A helical minibinder against a bacterial DUF2249 protein

A methionine on a helix just past a run of prolines lay at the center of the site on the target, a bacterial DUF2249 domain-containing protein. The starting design was a helical minibinder of 88 residues. All structures were models, and whether binding rose or fell was a computed prediction that no measurement checked.

Target sequence: MSEIKKEPIEVPGATVPFFTYKIGETQYYEFDTSKCGPPEPMVNAMAGLKLIDGPDKKLVMINHKKPMGLLAKIEENYQIEEEALPDGRVKLVFGYKPGASEQAKLDDSHCEG

Starting design: SILREFRRAFEEEMRELGIEEDVDDAMREFYDYFFGGGEEEEAKKKKKKKKLKKKYKTPEALAERKRRMDELHDRMFERLQELLRRAQ

That methionine was the target's Met42. The binder's Phe30, Phe34 and Phe35 on helix 2, and Phe77 and Leu80 on helix 4, gathered around it. To one side lay the target's Pro38, Pro39 and Pro41, and to another its Gly69, Leu70 and Lys73. Each step was compared with the best design so far, initially the starting design.

The first step put histidine in place of the binder's Ile2, on helix 1, and predicted binding was far weaker. Isoleucine had only grazed the target's Gly13, and the variant could not be placed on the target with confidence. So light a contact did not explain so large a loss.

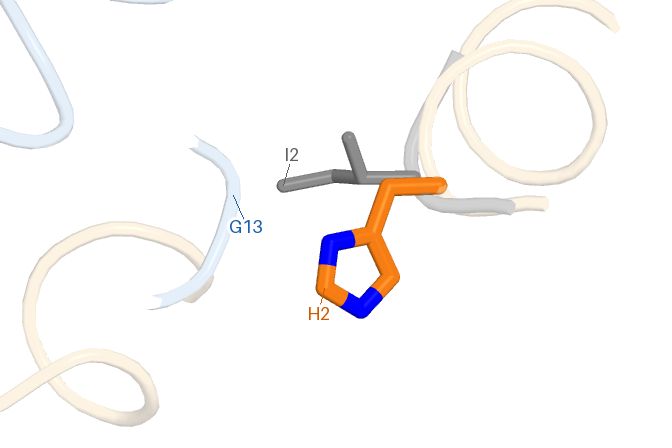
Histidine in place of Ile2, laid onto the earlier pose near the target's Gly13, with the old side chain gray, the new one orange and target residues blue. Throughout, dashed lines are the polar contacts of just the one model drawn; some don't hold up in repeat predictions, and the text doesn't count them.

Tyrosine in place of the binder's Phe35, on helix 2, underperformed in silico. Phenylalanine had nestled among the target's Pro41, Met42, Met61, Pro67 and Leu70, whereas tyrosine kept only Pro41. The added hydroxyl was probably a poor fit for this nonpolar pocket, in both length and polarity.

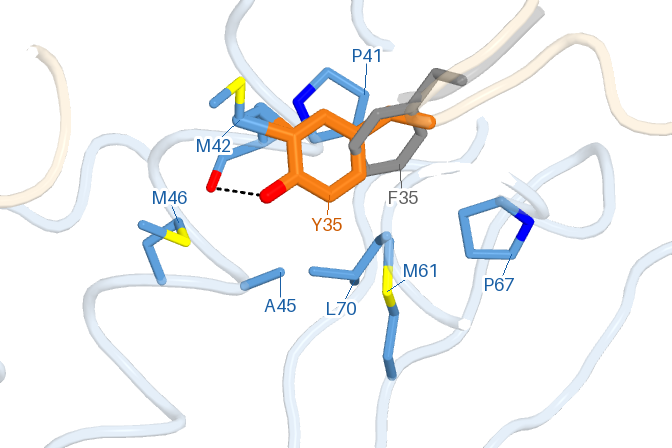
Tyrosine in place of Phe35, with target residues including Pro41, Met42, Met61 and Leu70.

Valine in place of the neighboring Phe34 was predicted to weaken binding. The ring had rested against the target's Met42, Gly69, Leu70 and Lys73, while its backbone hydrogen-bonded to those of Gly69 and Leu70. No reliable pose emerged for the variant. A short, branched side chain likely could not cover the same surface.

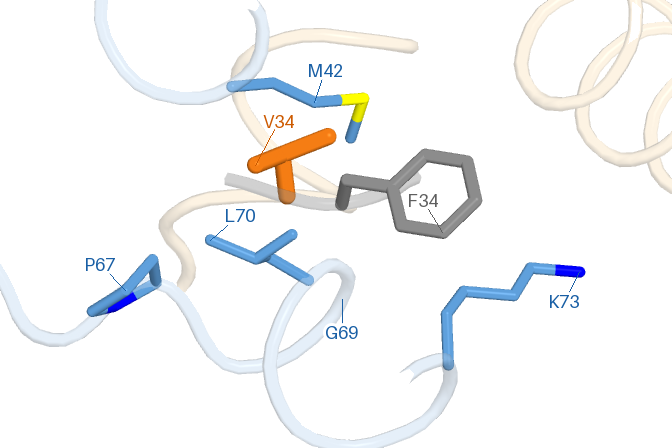
Valine in place of Phe34, with the target's Met42, Pro67, Gly69, Leu70 and Lys73.

With valine in place of Ala26, earlier on binder helix 2, predicted binding was essentially unchanged. Neither residue made lasting contact with the target. The binder's Tyr31 picked up the target's Pro41, to no evident benefit, and the replacement was not kept.

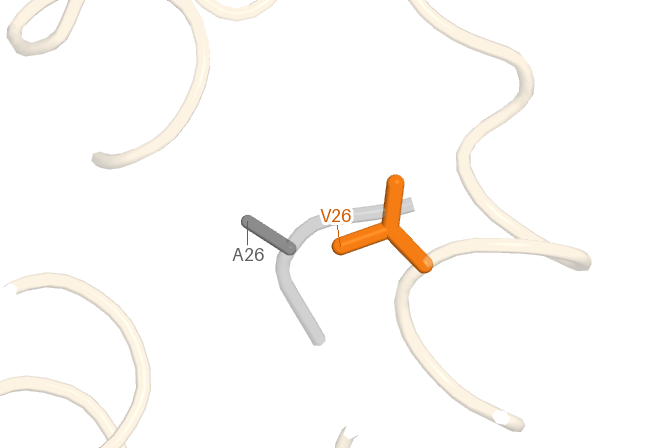
Valine in place of Ala26, with no target residue close enough to be drawn.

The next step combined glutamine in place of the binder's Glu41, in a loop, with leucine in place of Phe77, on helix 4. It scored below the starting design. Glutamine gave up the salt bridge to the target's Lys65. Leucine merely brushed the target's Met46 and Lys73, where phenylalanine had packed against both as well as Met42, Leu70 and Ile74. This step alone could not apportion the loss.

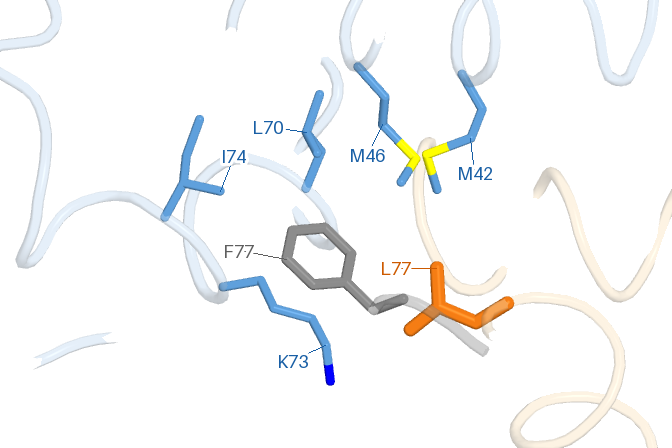
Leucine in place of Phe77, with the target's Met42, Met46, Leu70, Lys73 and Ile74.

Predicted binding was weaker with serine in place of Ile2 and glutamine in place of Leu84. The leucine, on binder helix 4, had lain across the target's Gly13, Met46, Ala47 and Lys50, and the variant's pose was uncertain. Both replacements traded a hydrophobic side chain for a polar one, and either could have been responsible.

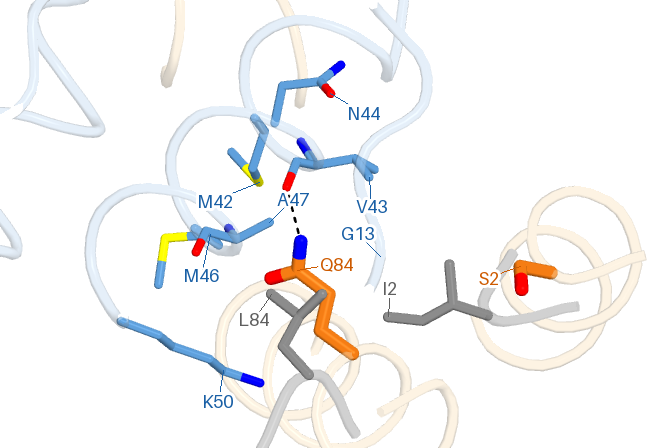
Serine in place of Ile2 and glutamine in place of Leu84, with target residues including Gly13, Met46, Ala47 and Lys50.

Valine in place of Phe34, now paired with tryptophan in place of Phe77, underperformed by a wide margin in silico. Both binder phenylalanines had touched the target's Met42, Leu70 and Lys73, and without them no trustworthy pose was found. Valine alone had cost less, which suggested that the bulkier tryptophan added to the damage rather than filling the vacated space.

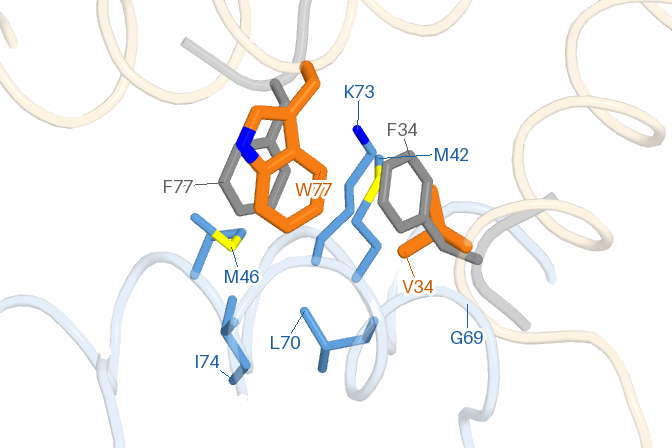
Valine in place of Phe34 and tryptophan in place of Phe77, with target residues including Met42, Leu70 and Lys73.

Leucine in place of the binder's Glu41 scored about level with the starting design and was not adopted. The salt bridge to the target's Lys65 disappeared, and leucine found no steady partner. The bridge seemed to be worth little, as is common for charge pairs exposed to water. This pointed to position 77 as the likelier source of the loss when it had changed together with Glu41.

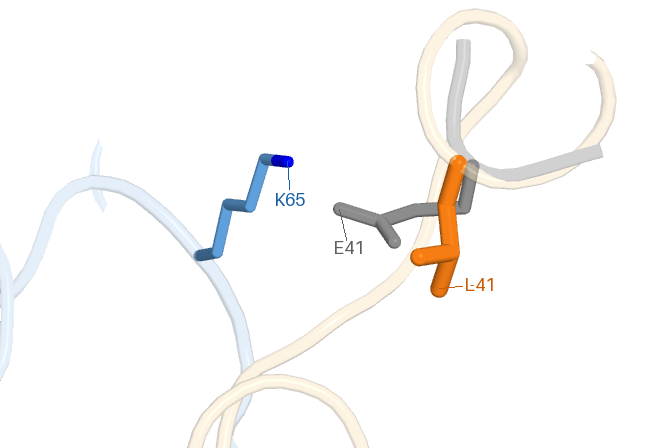
Leucine in place of Glu41, with the target's Lys65.

Glutamine in place of Tyr31, on binder helix 2, was predicted to strengthen binding greatly. Tyrosine had leaned on the target's Pro38 and Pro39. Glutamine lay against Pro38 and Pro41 and hydrogen-bonded to the backbone of Met42. Helix 1 also gained contacts, with the binder's Leu3 reaching the target's Thr15 and Glu40, and the binder's Phe6 reaching Pro39. The slimmer side chain may have let the binder settle better on the prolines. This variant became the best design so far.

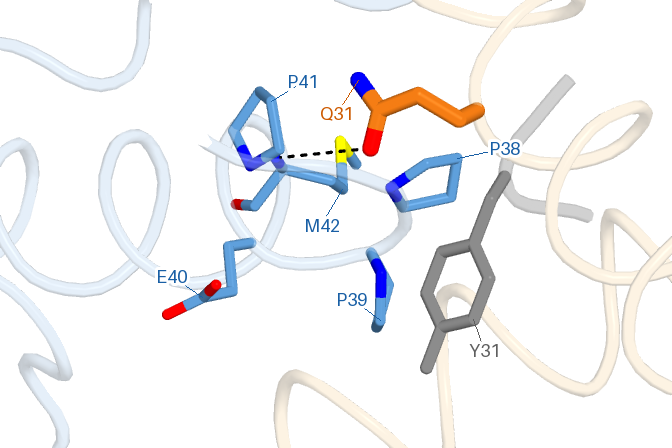
Glutamine in place of Tyr31, with the target's Pro38 through Met42.

On that new background, leucine in place of Phe77, this time alone, gave weaker predicted binding. Phenylalanine had spanned the target's Met42, Met46 and Lys73, but leucine held only Met46. The binder's Phe34 also lost its packing against the target's Leu70. Hydrophobicity alone was apparently not enough without the reach and flat face of the phenyl ring.

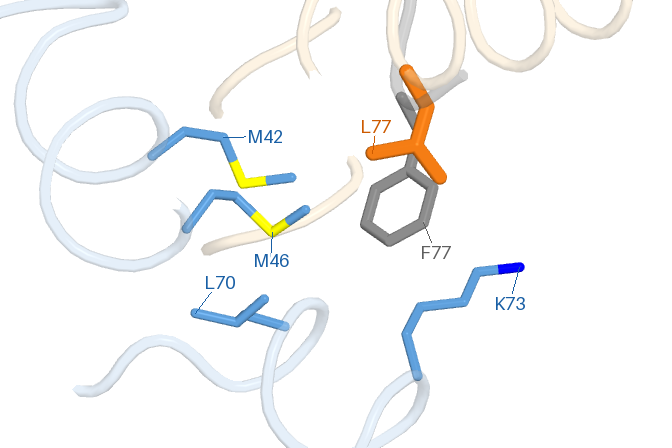
Leucine in place of Phe77, with the target's Met42, Met46, Leu70 and Lys73.

Leucine in place of Ile2, together with isoleucine in place of Leu84, made little difference in silico. The binder's position 2 moved from the target's Val43 to Gly13, while position 84 kept Met46 and Ala47 and exchanged Gly13 for Lys50. Unlike the earlier polar replacements, these preserved size and hydrophobicity, which may be why they were tolerated. Neither was carried forward.

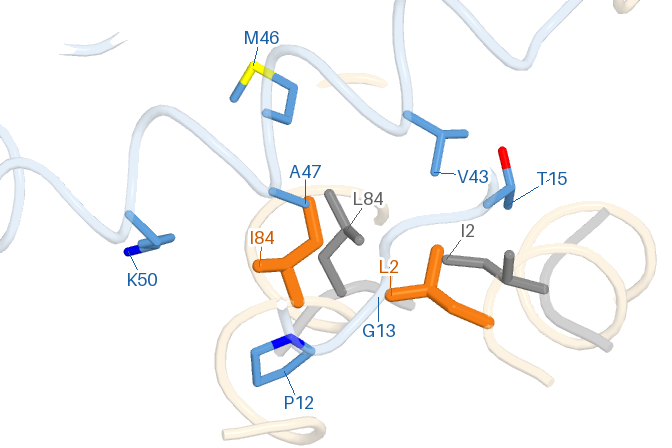
Leucine in place of Ile2 and isoleucine in place of Leu84, with target residues including Gly13, Val43, Met46 and Ala47.

Tryptophan in place of the binder's Gln31 scored about the same as the best design so far. Its ring covered the target's Pro38, Pro39 and Met42, but the hydrogen bond was gone, as were some helix 1 contacts. Broad packing on the prolines plausibly made up the difference. Neither slimness nor that hydrogen bond was therefore essential, and the contacts did not fully explain why tyrosine had fared so much worse. Glutamine stayed.

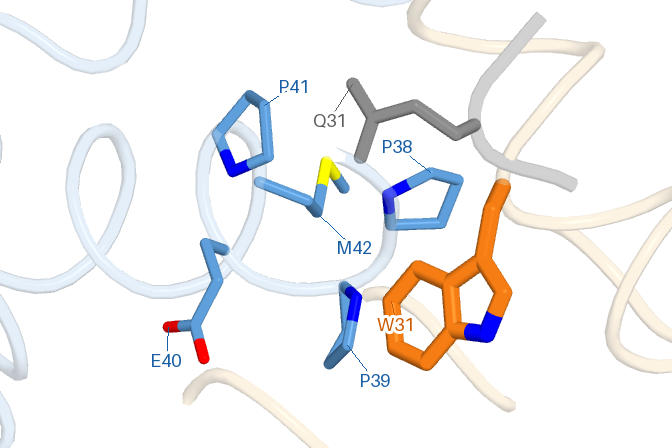
Tryptophan in place of Gln31, with the target's Pro38 through Met42.

Aspartate in place of Phe35, along with leucine in place of Ala87 on binder helix 4, was predicted to weaken binding. Position 87 touched the target's Pro12 before and after. Aspartate, however, only skimmed the target's Pro41 and the loop from Asn63 onward, losing Met42, Met61 and Leu70. A short, charged group at a nonpolar pocket was the likelier cause, although it was not tried alone.

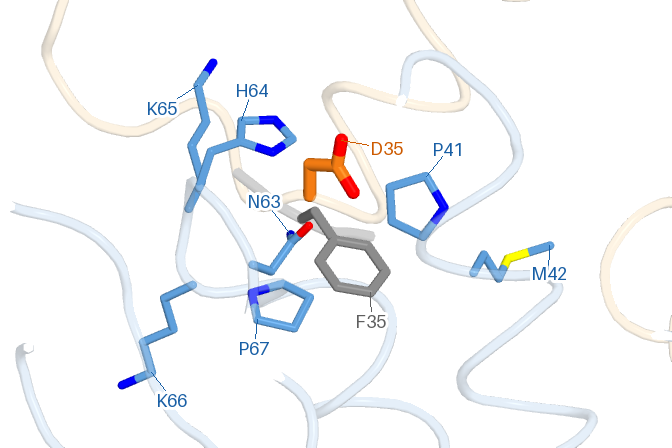
Aspartate in place of Phe35, with the target's Pro41, Met42 and Asn63 through Pro67.

Methionine in place of Phe35 outperformed the best design so far in silico and was kept. It retained the packing on the target's Pro41, Met42, Met61, Pro67 and Leu70, dropping Lys65, and the binder's Tyr33 gained a backbone hydrogen bond to the target's Gly69. A flexible, nonpolar chain probably followed the shape of the pocket more easily than a rigid ring, without the polar group of tyrosine or aspartate.

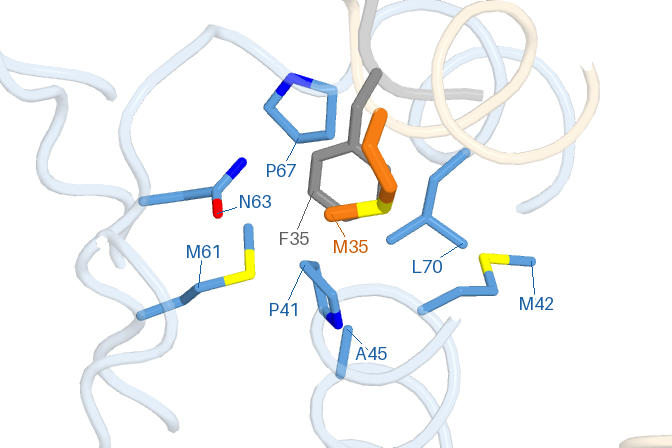
Methionine in place of Phe35, with target residues including Pro41, Met42, Met61, Pro67 and Leu70.

Predicted binding was stronger with proline in place of the binder's Glu39, in the loop after helix 2, and arginine in place of Lys48, on helix 3. Glutamate had hardly touched the target's Lys65, whereas proline packed against the target's Lys35. The binder's Gln31 now met the target's Gly37 and hydrogen-bonded to the backbone of Cys36. Position 48 had no steady target contact in either form. Proline may have stiffened the loop in a useful shape, but its share was not isolated, and both replacements were carried forward.

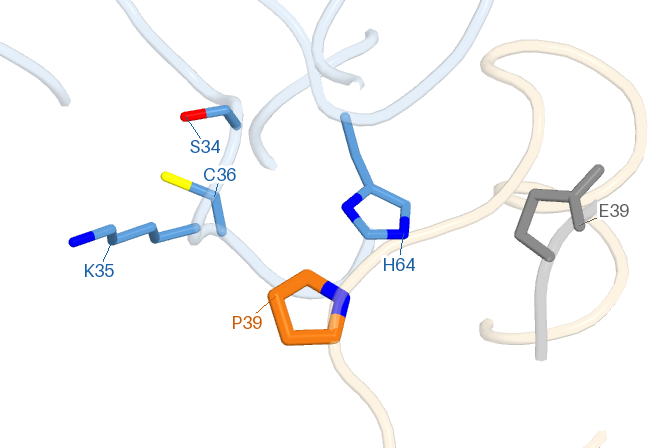
Proline in place of Glu39, with the old binder laid onto the new pose beside the target's Ser34, Lys35, Cys36 and His64.

Arginine in place of Leu3, on binder helix 1, and valine in place of Arg28, on helix 2, together scored below the best design so far. The new arginine formed a salt bridge with the target's Glu40 but gave up leucine's packing on Thr15, Pro39 and Glu40. Position 28 stayed against the target's Pro38. Trading packing for an exposed charge pair may have been the cost, though valine could also have contributed.

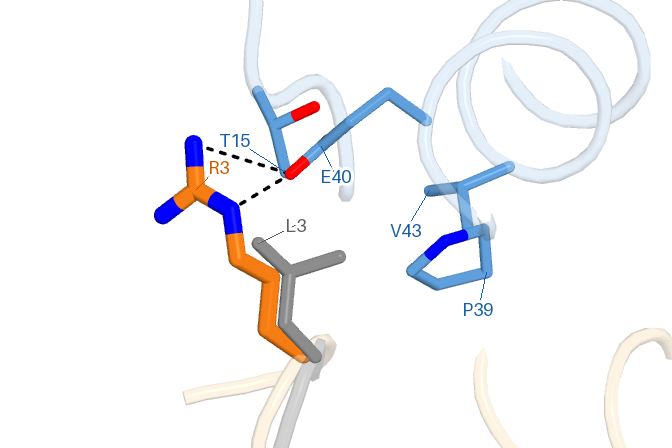
Arginine in place of Leu3, with the target's Thr15, Pro39, Glu40 and Val43.

The best design overall carried Gln31, Met35, Pro39 and Arg48. Its predicted binding was far stronger than that of the starting design, and its interface was modelled with confidence.

Final design: SILREFRRAFEEEMRELGIEEDVDDAMREFQDYFMGGGPEEEAKKKKRKKKLKKKYKTPEALAERKRRMDELHDRMFERLQELLRRAQ

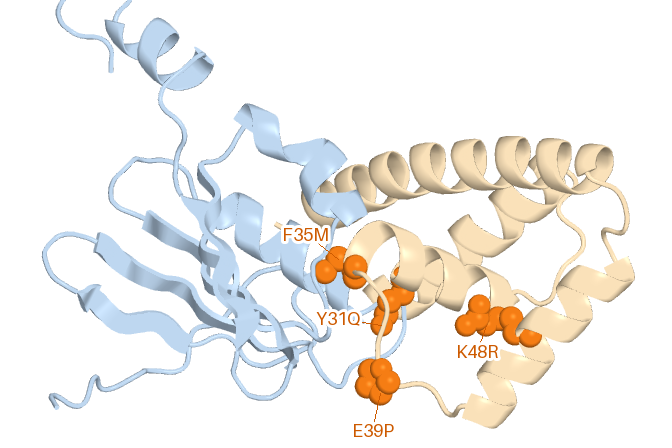
The final complex, with the target pale blue, the binder pale orange and the side chains that differ from the start as orange spheres.

The predictions favored a mostly hydrophobic grip around the target's Met42 and Met46. That meant phenylalanine at binder positions 34 and 77, with the backbone of positions 33 and 34 hydrogen-bonded to the target at Gly69 and Leu70. At binder position 35 they favored flexible, nonpolar methionine for the pocket lined by the target's Pro41, Met61, Pro67 and Leu70. Against the target's prolines, glutamine or tryptophan at binder position 31 did far better than tyrosine. Aliphatic side chains were preferred at binder positions 2, 3 and 84, and proline at 39 was favored in combination with arginine at 48.

The predictions argued against smaller side chains at binder positions 34 and 77, polar groups at 35, and histidine at 2. They also gave little reason to pursue peripheral salt bridges to the target's Lys65 or Glu40, especially at the expense of packing.